Biochemist: How does a binder cover exposed valine and phenylalanine side chains while also accommodating the arginines and glutamates around them? That is the problem at this largely helical site on an acylphosphatase from Chlamydiota.

The target sequence is: MHDEATYFLFRGRVQGVFFRATAKEIADRAGIKGFVRNLPGGEVELLAQGTQAQRAKLEKELLSAFCCTLVKKESRPLERSFDGFKIEF

The starting nanobody is: EVQLVESGGGLVQPGGSLRLSCAASGGPISSSPMGWFRQAPGKEREFVAAIVFKIGLLAYADSVKGRFTISADNSKNTAYLQMNSLKPEDTAVYYCAKLTPSGGLDWGQGTLVTVSS

Backbone model:
């Protein structure tokens, strides 16, 4: 059994760099792998590979720190390995 | 609306240090995330550092980790950026910014930092 990744889609006041920098710092400290990226149209996607507890903590802290809405949360199988957590463009 | 005023910029030699200040008025600095950005001539504004008070988190751009430290003094309603081991590539106008309740940013007017021999 491999750990699953969780895909998050955030909407609201999220495309400022504060959101992405915060996500990366939380992920780096917890050992979460994956990425965060702005999408056209104002949403932010985030893929978190880690334990369920790590992924849940990331979600909780981002929602707590920013006034935003989580509009999608999906479990996904690991399709590739990530080398740490990155802000993508 | 929170007003932000930066200070502390100037000319410094490579390897030197500067401390930038960002004084806030119109509301407490701890009410939302805030941080520092910079813009070098001919380049886009880039993130430098942030403080996220609600979760007690400091974040840094990879290019400044270990050299720059963001902090705040709530009693003075002021955030700081301590910049050590400065390099010529750190030359930029530095802006303080704070997340607004409406989701935008309040910006300061900027303070110029020049790192040159």

Structural biologist: Every structure and binding outcome here is computed, not measured. Numbering runs sequentially along each chain and follows no antibody scheme.

Biochemist: Each step modifies the best design so far and is compared with it. Does p.Leu57Gln, in CDR2, leave binding unchanged?

Structural biologist: No, predicted binding goes down. Leucine lies against target Thr22, Glu25 and Ile26. Glutamine gains a hydrogen bond to target Arg29 but loses Thr22, suggesting that the polar bond does not repay the lost nonpolar packing. Leucine stays.

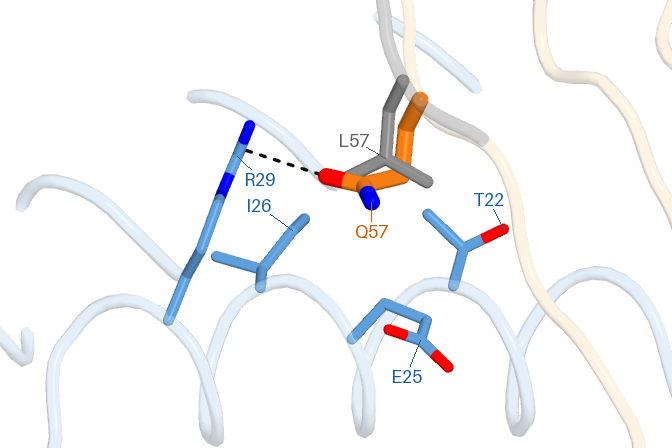
Binder p.Leu57Gln, with the old side chain gray, the new one orange, and target Thr22, Glu25, Ile26 and Arg29 blue. Throughout, dashed lines are the polar contacts of just the one model drawn; a bond that most other predictions lack is treated as absent in the text.

Biochemist: Which direction does affinity move with p.Gly35Met, in CDR1?

Structural biologist: Sharply downward, by prediction. Glycine grazes target Phe18, and with methionine no reliable binding arrangement emerges. There may be too little room for a long side chain, so glycine remains.

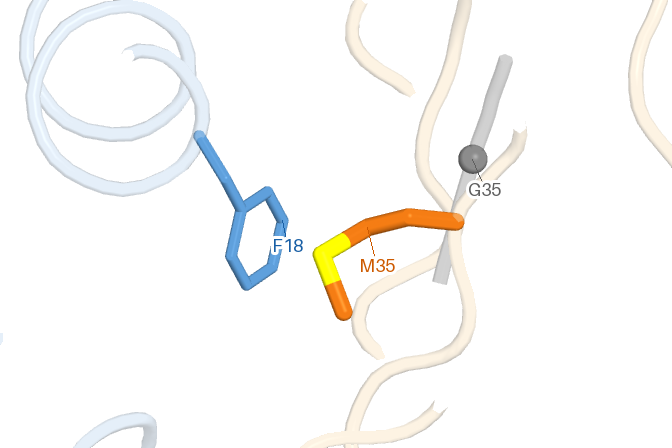
Binder p.Gly35Met beside target Phe18.

Biochemist: Verdict on p.Gly56Ser, in CDR2?

Structural biologist: Beneficial in the model, and carried forward. Glycine has no consistent target contact and serine only brushes target Arg29, so the benefit may be indirect. Binder Ile55 gains target Ile26, and target Val17 trades binder Phe37 and Phe47 for Leu99 and Leu105. Binder Pro33 loses its packing against target Phe66.

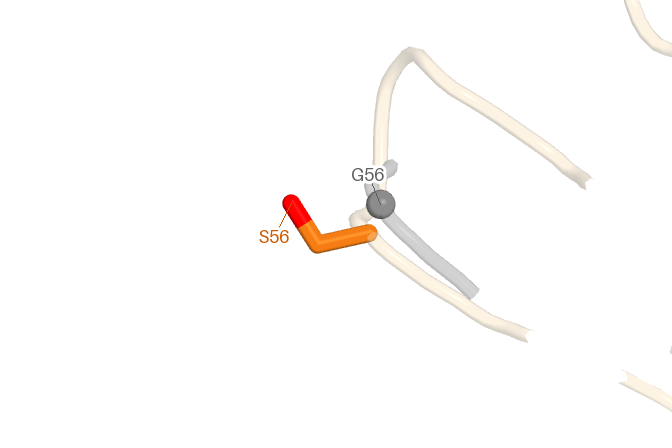
Binder p.Gly56Ser, with no target residue near enough to draw.

Biochemist: Is binding lower or higher after p.Leu57Asn with p.Ser102Tyr?

Structural biologist: Much lower, as predicted here, and both are dropped. Asparagine exchanges leucine's packing against target Thr22, Glu25, Ile26 and Arg29 for a hydrogen bond to Arg29. In CDR3, tyrosine merely skims target Arg13, as serine does. Losing leucine is the likelier cause, given the glutamine result, but this pair cannot establish that.

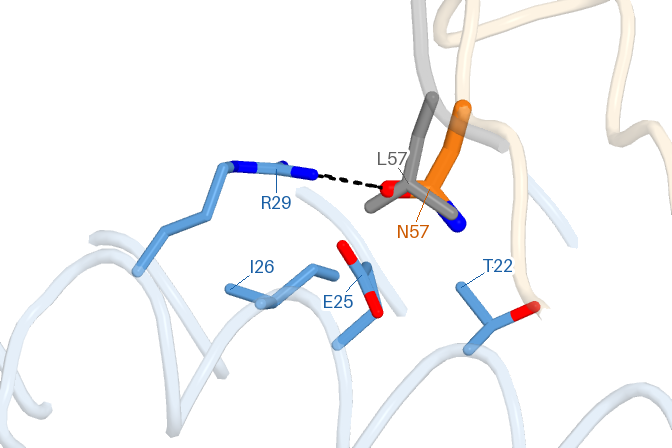
Binder p.Leu57Asn with target Thr22, Glu25, Ile26 and Arg29.

Biochemist: Does p.Met34Tyr, in CDR1, leave binding unchanged?

Structural biologist: No, modelled binding falls, so methionine stays. Either residue hardly reaches target Phe18, although binder Pro33 now settles against it. The contacts do not explain the decline.

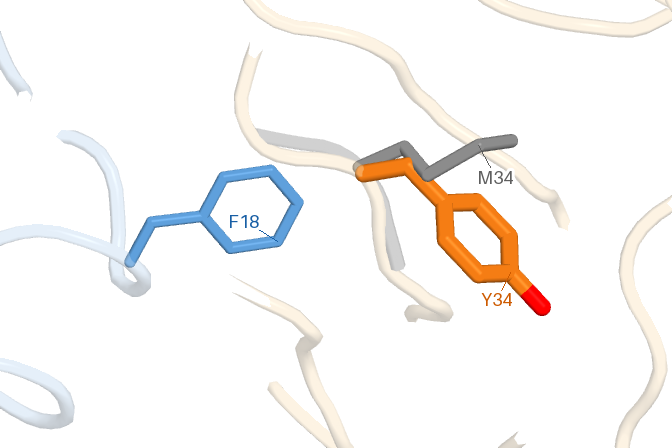
Binder p.Met34Tyr near target Phe18.

Biochemist: Which way does affinity move with p.Gly104Arg, in CDR3?

Structural biologist: Essentially nowhere, by prediction, and glycine is retained. Glycine lightly touches target Arg13 and Val17, whereas arginine rests against Arg13. Repulsion between the positive charges may cancel the added packing.

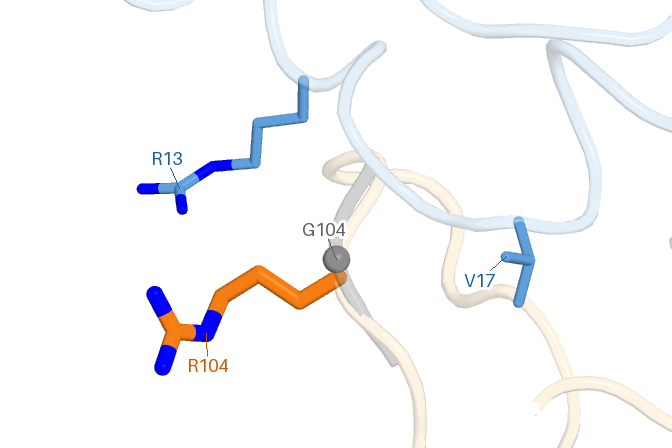
Binder p.Gly104Arg with target Arg13 and Val17.

Biochemist: Verdict on p.Leu58Phe with p.Leu99Ile?

Structural biologist: Detrimental to predicted binding, so neither is kept. Binder position 58 stays marginal to target Glu25 and Arg29. In CDR3, isoleucine keeps target Phe66 but swaps Val17 for Phe18. Branching nearer the backbone may fit less well, though either mutation could be responsible.

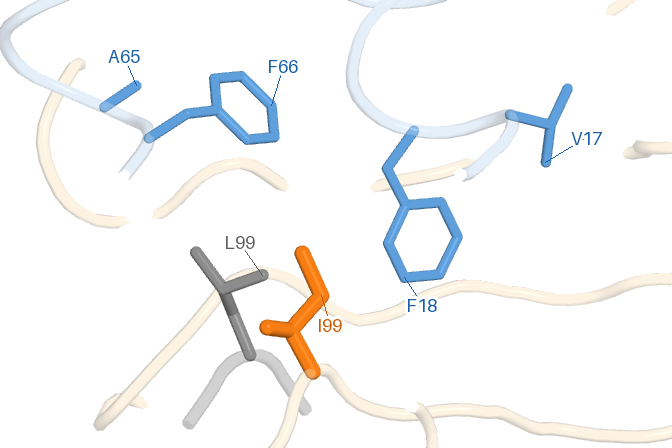
Binder p.Leu99Ile among target Val17, Phe18, Ala65 and Phe66.

Biochemist: Is binding lower or higher after p.Leu105His, in CDR3?

Structural biologist: Neither; it is computed to be about the same, and leucine stays. Leucine meets target Val17 and Phe18, while histidine holds only Phe18. Among other shifts, binder Phe37 picks up Val17, which may compensate.

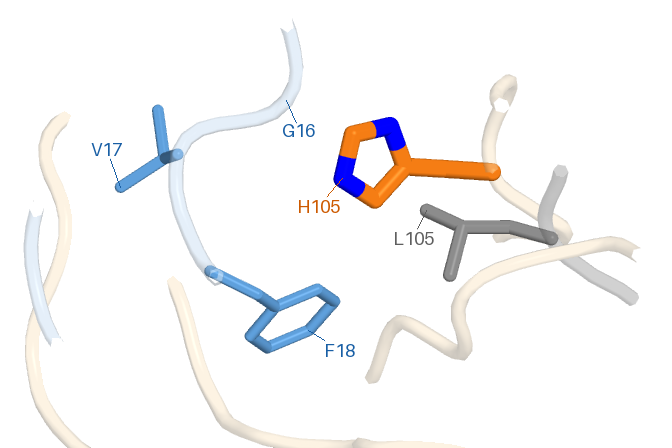
Binder p.Leu105His beside target Gly16, Val17 and Phe18.

Biochemist: Does p.Pro33Tyr, in CDR1, leave binding unchanged?

Structural biologist: No, predicted binding drops steeply, so proline remains. Proline only skirts target Phe18, Ala65 and Phe66. Tyrosine presses against both aromatic rings, but binder Leu99 and Leu105 lose target Val17. Its bulk, or the loss of proline's backbone constraint, may disturb the fit.

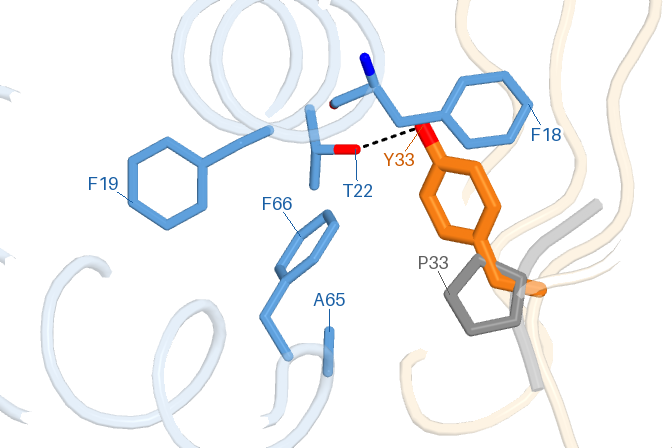
Binder p.Pro33Tyr with target Phe18, Phe19, Thr22, Ala65 and Phe66.

Biochemist: Where does affinity go with p.Ala97Phe and p.Leu105Phe, both in CDR3?

Structural biologist: Downward in the model, and both are discarded. Binder position 97 goes from grazing target Phe18 to packing against it, while 105 keeps Phe18 and loses Val17. Binder Phe37 also loses Phe18, and binder Leu57 loses target Thr22. Together, the new rings may displace useful contacts.

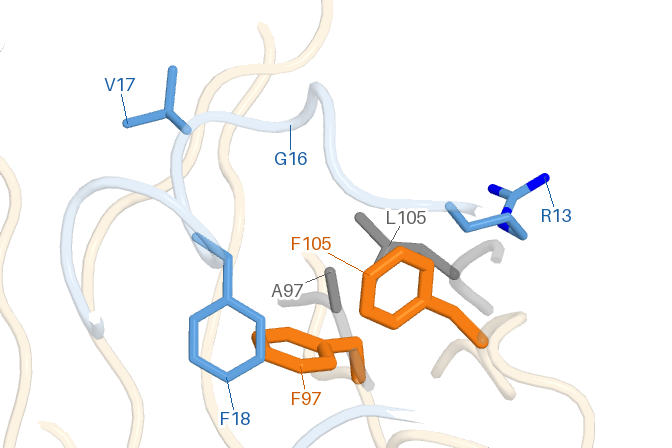
Binder p.Ala97Phe and p.Leu105Phe with target Arg13, Gly16, Val17 and Phe18.

Biochemist: Verdict on p.Ser32Asp, in CDR1?

Structural biologist: Beneficial for predicted binding, so it joins Ser56 in the best design so far. Serine has no stable partner, whereas aspartate forms a salt bridge with target Arg13. That charge pairing plausibly drives the gain, although packing shifts too, with binder Pro33 engaging target Phe18 and Phe66.

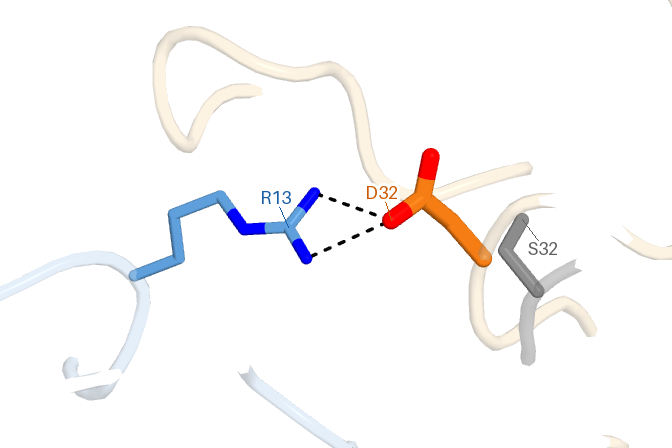
Binder p.Ser32Asp beside target Arg13.

Biochemist: Is binding lower or higher after p.Lys54Ile with p.Leu99Glu?

Structural biologist: Far lower, by computation, and neither is adopted. In CDR2, position 54 contacts target Ala65 either way. Binder Leu99 lies against target Arg13 and Phe66; glutamate makes a salt bridge to Arg13 and trades Phe66 for Phe18. Stripping water from a carboxylate beside aromatic rings may cost more than the bridge returns, but the two mutations' effects are not separated.

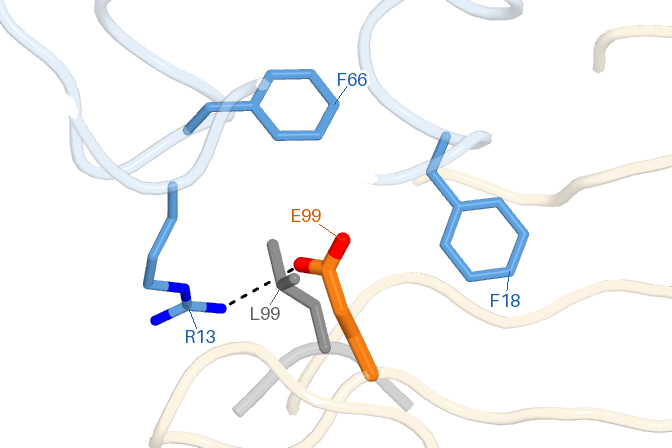
Binder p.Leu99Glu with target Arg13, Phe18 and Phe66.

Biochemist: Do p.Ala50Val and p.Leu58Thr, in CDR2, leave binding unchanged?

Structural biologist: No, predicted binding goes up, and both are carried forward. Valine, like alanine, sits against target Phe18, while threonine, like leucine, scarcely reaches target Glu25 and Arg29. Binder Val52 gains target Ala65. Valine may fill space better and threonine may suit a peripheral position, but neither can be credited alone.

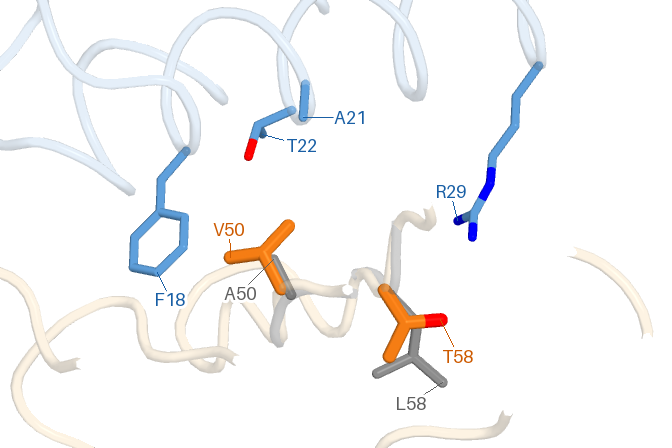
Binder p.Ala50Val and p.Leu58Thr with target Phe18, Ala21, Thr22 and Arg29.

Biochemist: Which direction does affinity move with p.Val52Ile and p.Lys54Arg, in CDR2?

Structural biologist: Steeply downward in the prediction, so both are dropped. Isoleucine adds target Phe66 to valine's contacts with Thr22 and Ala65. Arginine leaves target Ala65 for Ser64, hydrogen bonding to its backbone. However, binder Asp32 loses its salt bridge, and framework Phe37 and Phe47 lose target Val17. The larger pair may shift the whole interface.

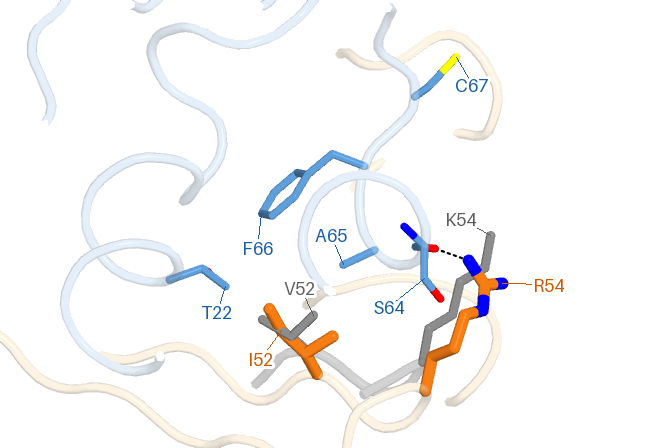
Binder p.Val52Ile and p.Lys54Arg with target Thr22, Ser64, Ala65, Phe66 and Cys67.

Biochemist: Verdict on p.Ile55Arg, in CDR2?

Structural biologist: Strongly detrimental, as modelled, and isoleucine stays. It nestles against target Ile26, Glu61 and Ala65. Arginine keeps Ala65 and forms a salt bridge with Glu61 but loses Ile26, while binder Leu57 loses target Thr22 and Glu25. The charge pair apparently cannot replace that packing.

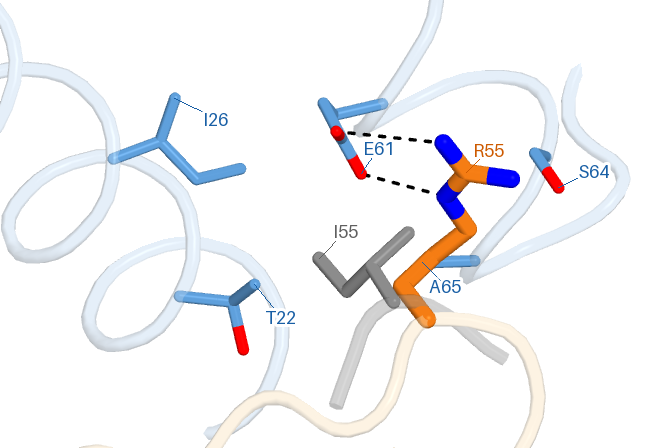
Binder p.Ile55Arg with target Thr22, Ile26, Glu61, Ser64 and Ala65.

Biochemist: Is binding lower or higher after p.Gly35Arg?

Structural biologist: Predicted to be much lower, so glycine is kept. Its glancing contact with target Phe18 gives way to a complex too uncertain to interpret. A long, charged side chain probably suits this nonpolar spot poorly.

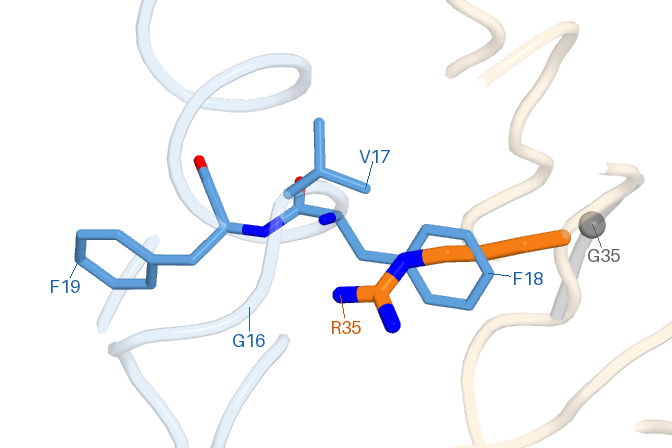
Binder p.Gly35Arg, overlaid on the earlier design's pose, with target Gly16, Val17, Phe18 and Phe19.

Biochemist: Does p.Pro33Tyr leave binding unchanged now that the binder carries Asp32, Val50 and Thr58?

Structural biologist: No, computed binding again falls sharply, and proline stays. Tyrosine adds target Phe18 to proline's Phe66 contact, but binder Asp32 loses its salt bridge, and binder Val52 and Lys54 lose target Ala65. Since tyrosine also fares badly without Asp32, the broken bridge is unlikely to be the whole explanation.

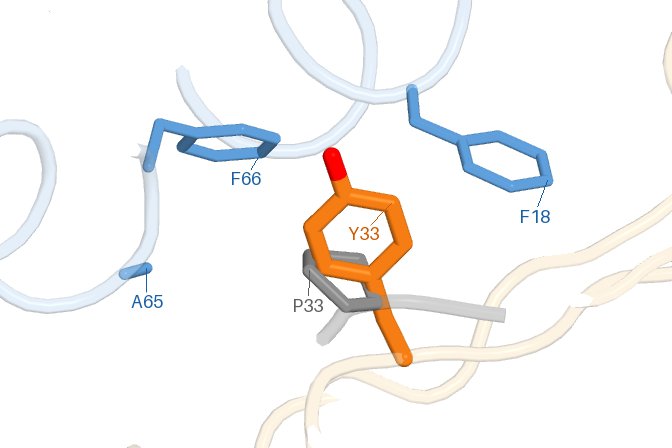
Binder p.Pro33Tyr with target Phe18, Ala65 and Phe66.

Biochemist: Which way does affinity move with p.Gly35Met in this background?

Structural biologist: Far downward, by prediction, so it is rejected. Here methionine does pack against target Phe18, which glycine only brushes. But the binder's Asp32 bridge disappears, its Pro33 loses target Phe66, and its Phe37 loses target Val17, again suggesting crowding.

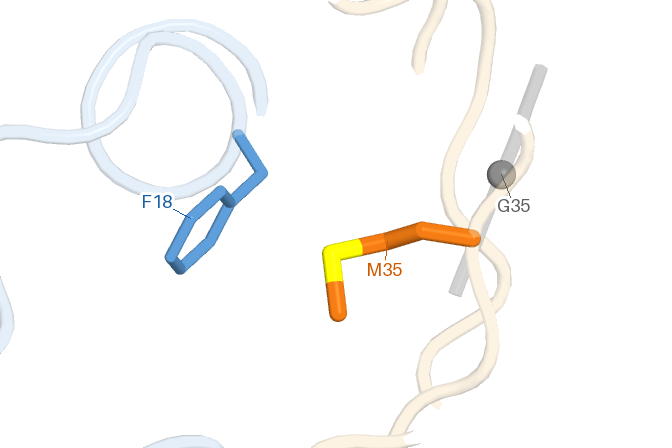
Binder p.Gly35Met next to target Phe18.

Biochemist: Which design comes out best overall?

Structural biologist: The one carrying p.Ser32Asp, p.Ala50Val, p.Gly56Ser and p.Leu58Thr. It is predicted to bind far better than the start, with a confidently modelled interface.

Its sequence is: EVQLVESGGGLVQPGGSLRLSCAASGGPISSDPMGWFRQAPGKEREFVAVIVFKISLTAYADSVKGRFTISADNSKNTAYLQMNSLKPEDTAVYYCAKLTPSGGLDWGQGTLVTVSS

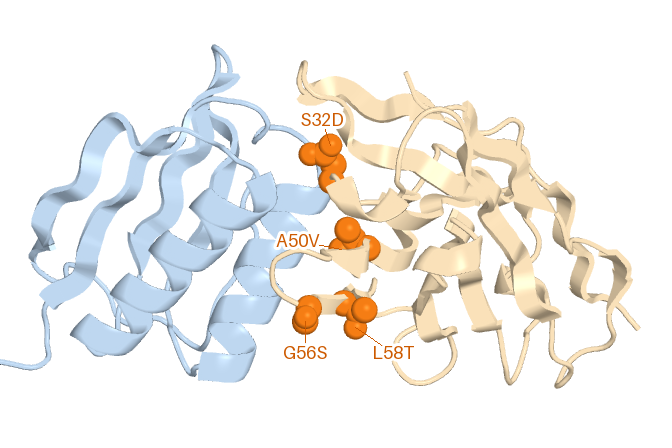
The final complex, with the target pale blue, the binder pale orange and the changed side chains as orange spheres.

Biochemist: What does this target want from a binder?

Structural biologist: The predictions favor closely fitted nonpolar packing. Binder Phe37, Phe47, Val50 and Leu105 surround target Phe18, while binder Pro33 and Leu99 cover target Phe66. The binder's aliphatic Val52, Ile55, Leu57 and Ala59 lie along the target helices around Ala21, Thr22, Ile26 and Ala65. The predictions also favor binder Asp32 opposite target Arg13, serine at binder position 56, and threonine at 58 when paired with Val50.

In the binder, they argue against long side chains at Gly35, tyrosine at Pro33 and polar amides at Leu57. Extra aromatic rings bring no predicted gain where tried. A new salt bridge appears to help where it fills an unused position, whereas the variants that give up Ile55 or Leu99 for one are predicted to bind far worse.